Interviewer: The target is a DinB family protein from the Bacteroidota/Chlorobiota group, possibly a single domain of it: MKSLFVFAACCMTILSYGQELPFREIPAPPSTYSANTVLLRSIQGLGFRYYWATEGLRDVDLAFKPSEDGRTTRETLEHIHGLCGVIANAVVSKPNTSSSSADMSFSDLRKETLLRLKEAADVLEKDATDFSTQKIIFVSDRGNSEFPMWNLFNGPLEDAVWHVGQIITFRRSSGNPYNSKASVFTGKVRD

The starting design is a minibinder of 63 residues: SDISNMTQDEVFQEQFRLSDLANASTDPAEKKAIEQEIKDIAEKADKRPGTGIYKLMYGMLVP

A model of the two together, with the target as the first chain:
């Protein structure tokens, strides 16, 4: 593992880089318009919205439930985490299998959700997704199910955006309203 | 619904069928009962190895 030896020093550098979460701002736009770059831009926008919607959430915010039959903020974040897993897997045709986020800390849940979006973005930036041949795949002990990549857009992607919007609303009700330093249209943060 | 002999895809198709029935219902109590059945199916199926995929699907079908 020549890269690992060279990266003994770079592993320390990687640990330094790993302190910052992706999508604090929306990256520069890609130079061309294609299926890959359109989805890439949508994912970057989702990551930015998620980053700021989840910034500064407290335990009381996570426990908030809008109604007796509604999800808590924490449960909503667990669902978004799963949706972002489907997104990251679909862009490389990796099967979705069992996962549970119920025991994750909020900090780890937030980090992993953003890193899943970054993973997908990196693949799409390389123009590596073939939407005509790839599938959304679910696998269990009882079989394999495939759905067209079209369902990625109206399913996990748009559902995640919807739920991030719910988080902003829930924060008002739990007493920690979203303080918009972030401009979604420009992808920039005010200081 | 009895899902004990269903494949993974058959369980998903049952969730989709119930989702269509819930969306077509004009009775709020009936709609809620059907949505609860989709959730109950997910819980039963997720006890099998490869769990969590039916809970995720439920979440996408019932906002």

Where do they meet?

Designer: Binder helix 1 and the loop before it lie against the target's strands and loop from F138 to F147. Helix 3 reaches those two phenylalanines and the target's helical residues G82, L83, G155 and P156, while helix 2 meets its loop residues D69, D141 and R142. Every structure and every effect on binding here is a computed prediction, with nothing measured.

Interviewer: Is Q8L an improvement or a regression from the starting design, our parent sequence?

Designer: A large predicted regression. Binder Q8, in helix 1, hydrogen-bonds to target S140 and S145 and to the backbone of F138 and S140. With leucine, no reliable bound structure emerges. Its shape may fit poorly, or the missing polar group may matter, but the cause is unresolved.

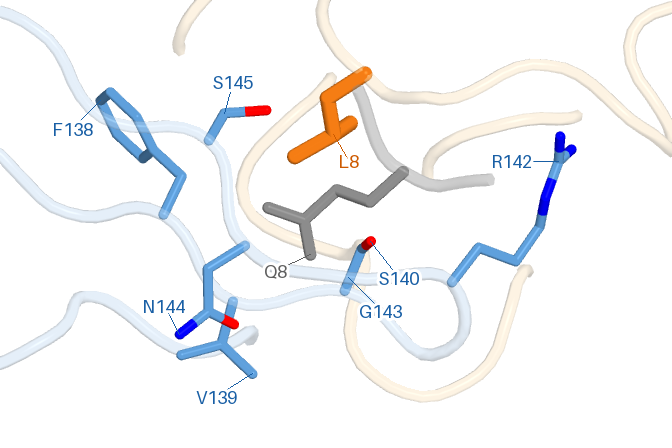
Q8L beside target F138, S140, R142 and S145, with the old side chain gray, the new one orange and target residues blue. These views use one predicted model apiece and draw its polar contacts as dashes; the text follows the consensus of the predictions, so the two can differ.

Interviewer: Does D9N outperform the parent sequence?

Designer: No, predicted binding is on par, so D9 stays. This helix 1 residue only grazes target S145, and asparagine grazes N144 and S145. Binder T51 picks up contact with target S140, to no evident benefit.

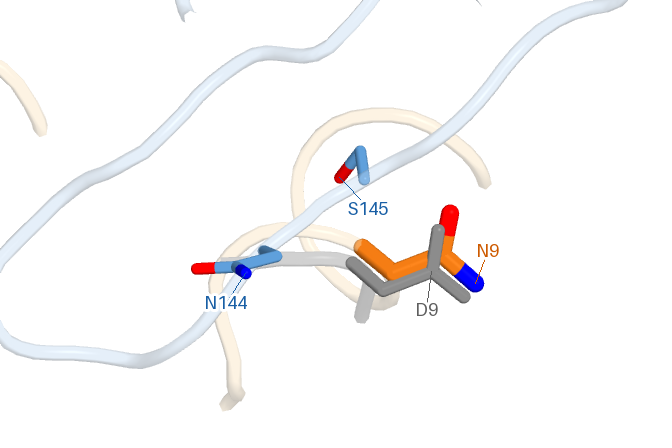
D9N with target N144 and S145.

Interviewer: Does the M57W mutant bind more tightly or more loosely?

Designer: Far more loosely, by prediction. Binder M57, in helix 3, rests against target F147, whereas the mutant has no dependable binding arrangement. A rigid indole may be too bulky for a space that flexible methionine can adapt to.

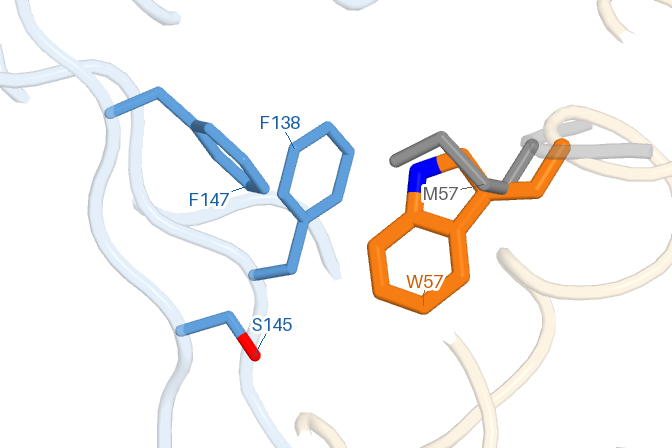
M57W with target F138, S145 and F147.

Interviewer: Is Q8V likely to reinforce the interaction?

Designer: No, it is expected to leave it much as it is, and Q8 remains. Valine gives up glutamine's hydrogen bonds and sits against target S140, G143 and N144. Binder M6 and R48 lose contacts with R142, and P49 with D141, while binder D9 gains a hydrogen bond to S145. So lost hydrogen bonds alone cannot explain Q8L; perhaps the shorter valine fits where leucine cannot.

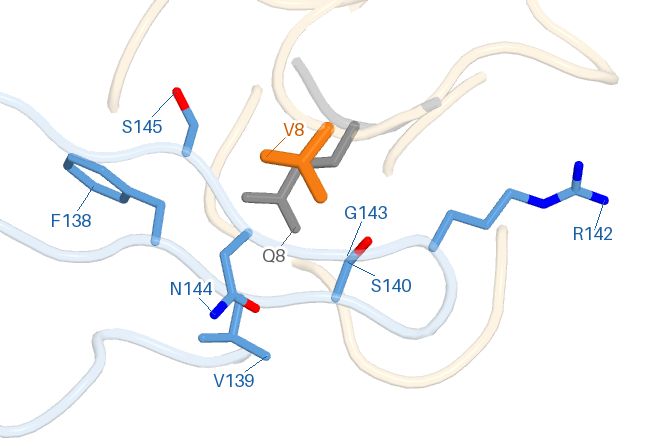
Q8V with target S140, G143, N144 and S145.

Interviewer: With P49D, is binding tightened or loosened?

Designer: Greatly tightened, in the prediction, and this mutant becomes the parent sequence. In helix 2, proline lies against target D141; aspartate instead lies against R142 and forms a salt bridge with it. Binder R48 is also near R142, so a negative charge may ease their repulsion.

Removing proline may also let the backbone settle differently. Binder T51 gains a hydrogen bond to the target's T97 backbone, and the G59 backbone gains one to H79, although S4 loses its bond to R142 and Q8 its packing against F138.

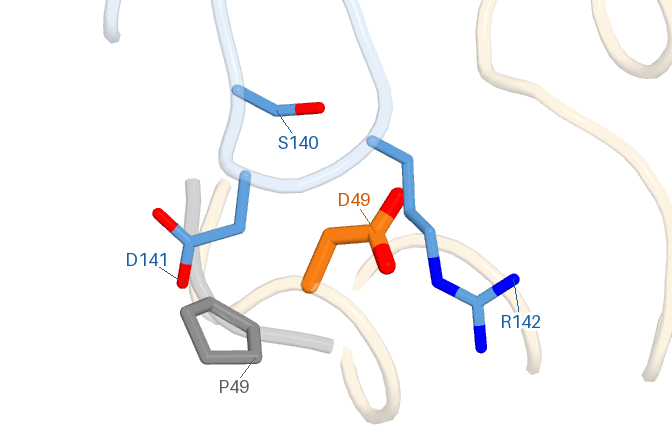
P49D with target S140, D141 and R142.

Interviewer: If L56M were built, would it beat the parent sequence?

Designer: Probably not; it is predicted to fall short. Binder position 56, in helix 3, sits against target G82 and L83 with either residue, so the contacts don't explain the loss. Leucine's branched shape may fit more snugly over the glycine.

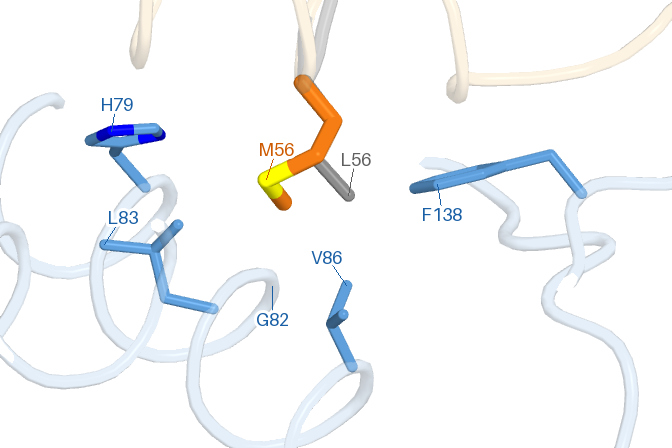
L56M with target G82, L83 and F138.

Interviewer: Is L56N an improvement or a regression?

Designer: A large regression in computed binding. Asparagine stays against target G82 and hydrogen-bonds to its backbone, but leaves L83. Binder K55 gains a salt bridge with target E78, and S4 regains its bond to R142. These polar gains apparently cannot replace a well-fitted hydrophobic side chain, so L56 stays.

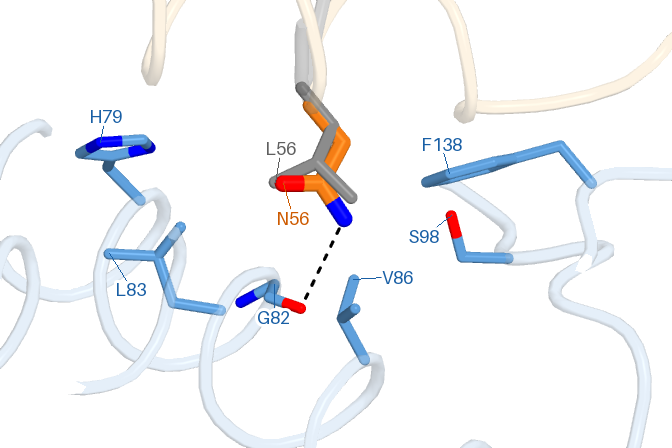
L56N with target G82, L83 and F138.

Interviewer: Does K32R outperform the parent sequence?

Designer: No, the two are modelled as level, and lysine is kept. Binder K32, in helix 2, forms a salt bridge with target D69, which arginine only brushes. That suggests the bridge contributes little.

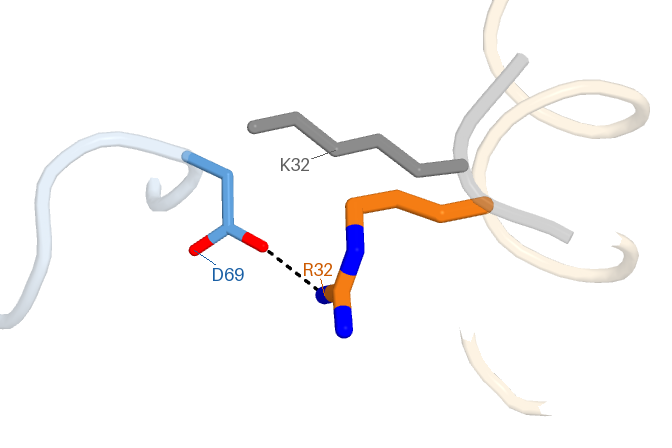
K32R with target D69.

Interviewer: Does the M6Q mutant bind more tightly or more loosely?

Designer: Neither; it is expected to bind about as well, so M6 remains. This binder loop residue hydrogen-bonds to target R142 through its backbone, which glutamine does equally. The S4 backbone bond to R142 also returns.

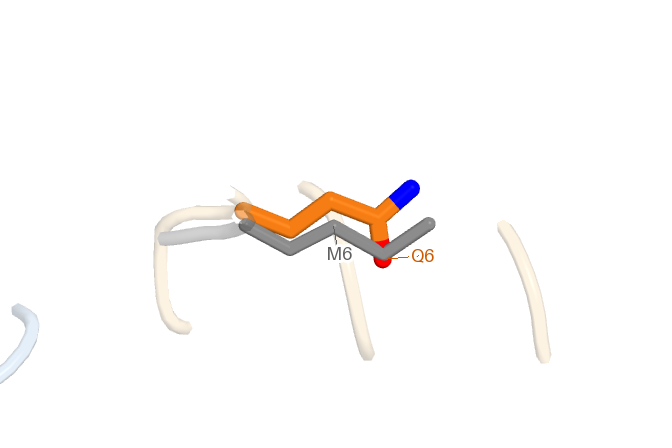
M6Q, with no target residue near enough to be drawn.

Interviewer: Is Y58E likely to strengthen the interaction?

Designer: No, the prediction is about the same, and the mutation is set aside. Binder Y58, in helix 3, only skims target R71, and so does glutamate. Opposite charges are available, but no salt bridge forms.

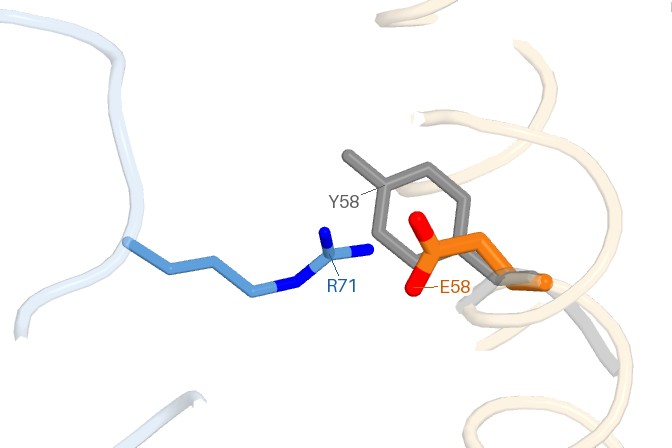
Y58E with target R71.

Interviewer: Does Y58F tighten binding or loosen it?

Designer: Seemingly neither, as modelled, so tyrosine stays. Phenylalanine makes the same glancing contact with target R71, suggesting that the hydroxyl is dispensable. Binder T51 loses its hydrogen bond to target T97 without evident cost.

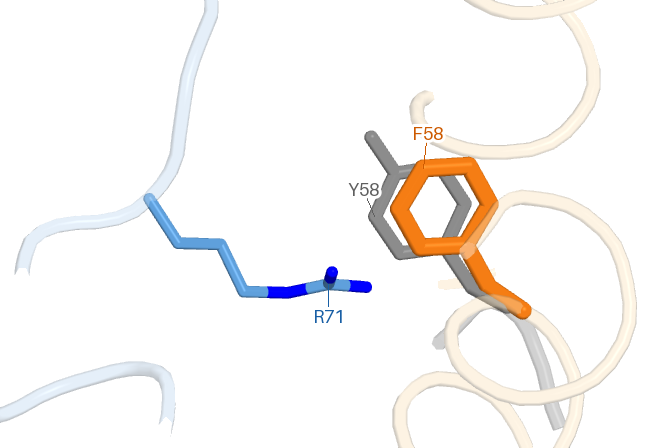
Y58F with target R71.

Interviewer: Would an M6F mutant beat the parent sequence?

Designer: Probably not; they are predicted to be even, and it isn't adopted. The backbone bond to target R142 survives, while binder T51 again loses its bond to T97. With methionine, glutamine and phenylalanine all tolerated, the side chain seems to matter little.

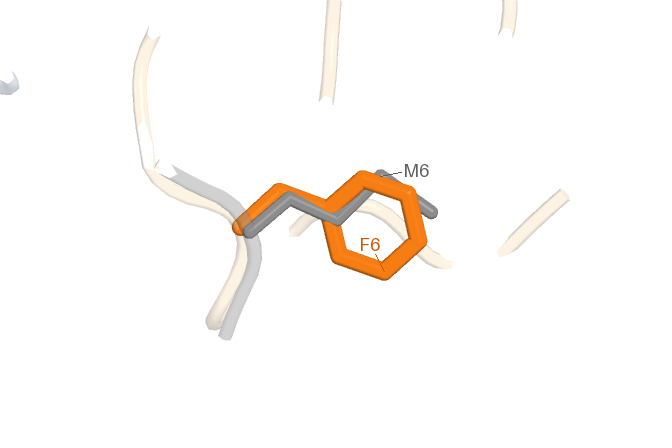
M6F, with no target residue within drawing range.

Interviewer: Is N5H an improvement or a regression?

Designer: Neither in the prediction, so N5 is retained. This residue, in the binder's opening loop, makes only a faint contact with target R142, and histidine makes no lasting one. There is probably little here to lose.

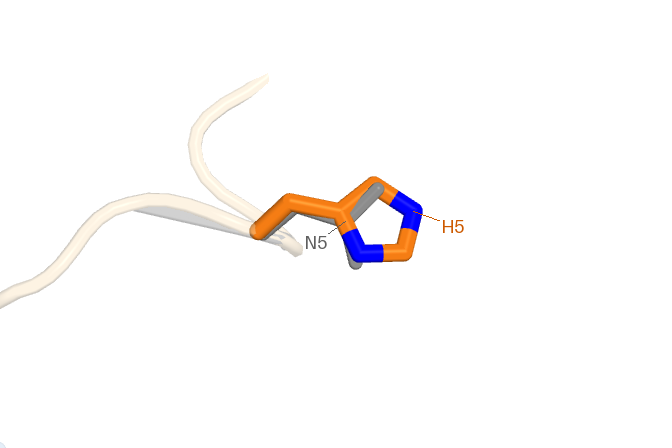
N5H, with no target residue close enough to appear.

Interviewer: Does I53H outperform the parent sequence?

Designer: Yes, it is predicted to bind better, and it becomes the parent sequence. Binder I53, in helix 3, lies against target F138. Histidine keeps that contact, adds T97 and V139, and hydrogen-bonds to the backbone of N96 and T97. A ring with polar nitrogens plausibly suits this border between a hydrophobic strand and a loop's available backbone.

Elsewhere, binder S4 regains its bond to R142. Q8 recovers its packing against F138, stops packing against G143, and moves a hydrogen bond from the S140 backbone to that of G143. D49 loses its salt bridge but still touches R142, so that bridge may not be its whole contribution.

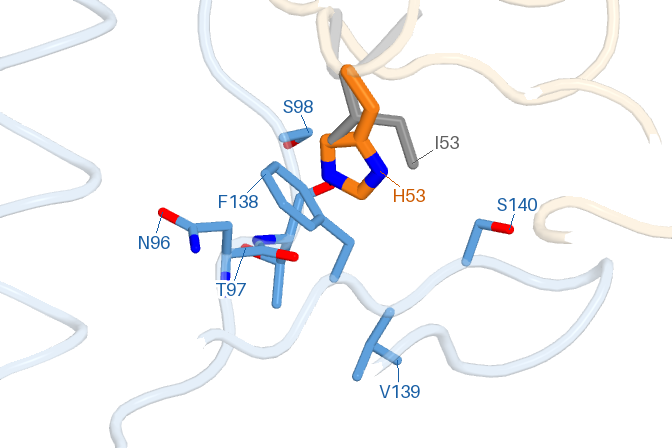
I53H with target N96, T97, F138 and V139.

Interviewer: Does the L56K mutant bind more tightly or more loosely?

Designer: More loosely, by computation, so leucine stays. In this parent sequence, L56 touches target G82, L83 and F138. Lysine keeps G82 and reaches V86, but leaves the other two. Binder H53 loses its bond to T97 and its contact with V139. New contacts, including one from the binder's G50 backbone to target S98, don't compensate. Given methionine and asparagine too, the patch seems to favor leucine's shape as well as its hydrophobicity.

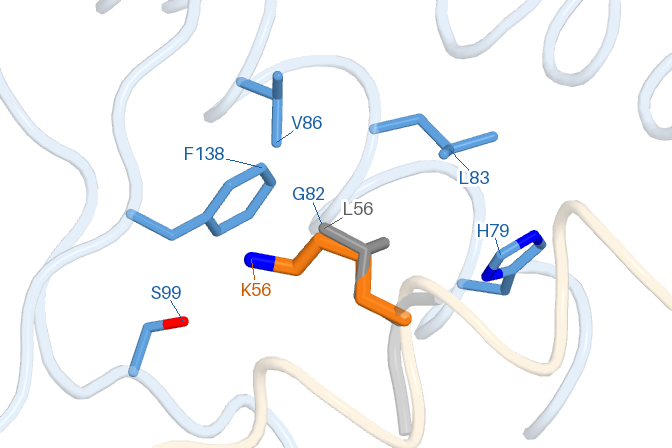
L56K with target G82, L83, V86 and F138.

Interviewer: On this parent sequence, is D9N likely to reinforce the interaction?

Designer: No, predicted binding is again essentially unchanged, and D9 is kept. As before, aspartate grazes target S145 and asparagine grazes N144 as well. The charge seems unimportant.

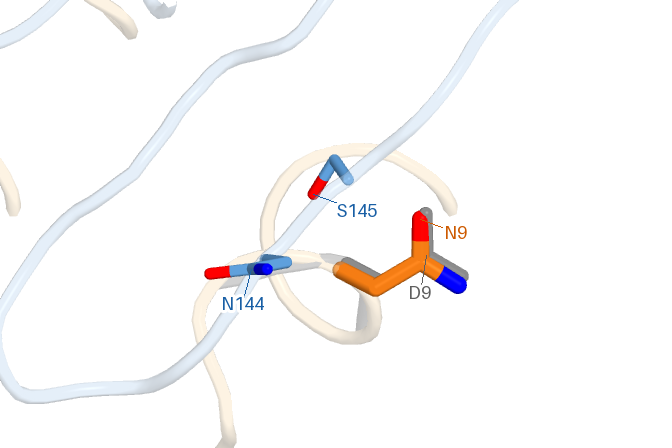
D9N beside target N144 and S145.

Interviewer: With D9Q, is binding tightened or loosened?

Designer: Neither, going by the prediction, so it isn't carried forward. The longer glutamine turns a faint contact with target S145 into a hydrogen bond. At the rim of the interface, that may merely replace a bond to water.

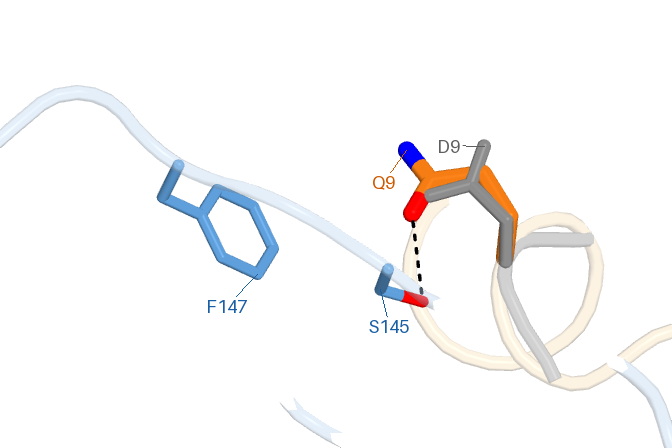
D9Q with target S145 and F147.

Interviewer: If Q8E were built, would it beat the parent sequence?

Designer: Probably not; it is expected to bind less well, and Q8 stays. Glutamate keeps the packing against target F138 and R142 and the bonds to S140 and the R142 backbone. It loses the hydrogen bonds to S145 and to the backbone of F138 and G143. Binder K32, D49 and L56 also lose contacts, while D9 and G50 gain some.

Glutamate lacks the amide's hydrogen-bond donor and brings a charge. Since neutral valine was tolerated in the starting design, a poorly satisfied charge may be the greater problem.

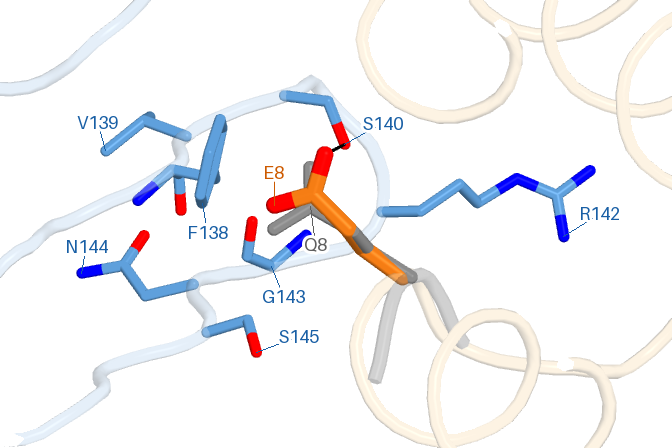
Q8E with target F138, S140, R142, G143 and S145.

Interviewer: Which design comes out best overall?

Designer: The one carrying P49D and I53H, which has a confidently modelled interface and is predicted to bind far better than the starting design: SDISNMTQDEVFQEQFRLSDLANASTDPAEKKAIEQEIKDIAEKADKRDGTGHYKLMYGMLVP

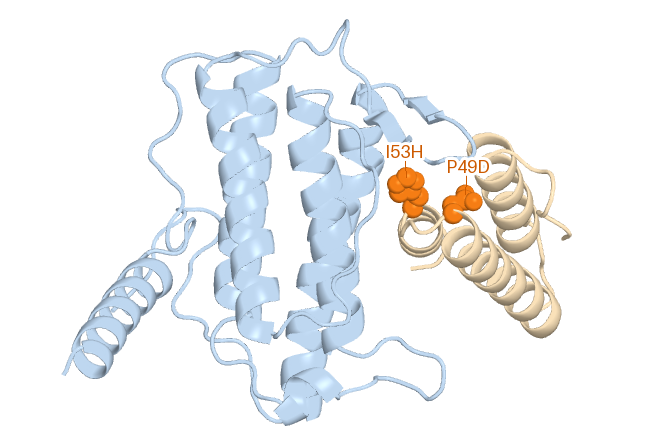
The final complex, with the target pale blue, the binder pale orange and the side chains that differ from the start as orange spheres.

Interviewer: What does this target want from a binder?

Designer: The predictions favor a hydrophobic core with well-placed polar groups beside it. Binder L56 covers target G82, L83 and F138, and M57 meets F147. Binder F12 and F16 also lie against F147, and M60 against L83, G155 and P156, though no mutation tests those positions.

Around that core, they favor aspartate at binder position 49 beside target R142, and histidine at 53 to reach both F138 and the N96 and T97 backbone. Glutamine suits position 8, although valine does about as well in the starting design. Binder positions 5, 6, 9, 32 and 58 tolerate the mutations tried, with no predicted gain.

The predictions argue against leucine or glutamate at 8, tryptophan at 57, and methionine, asparagine or lysine at 56, where even new polar contacts do not make up for losing leucine.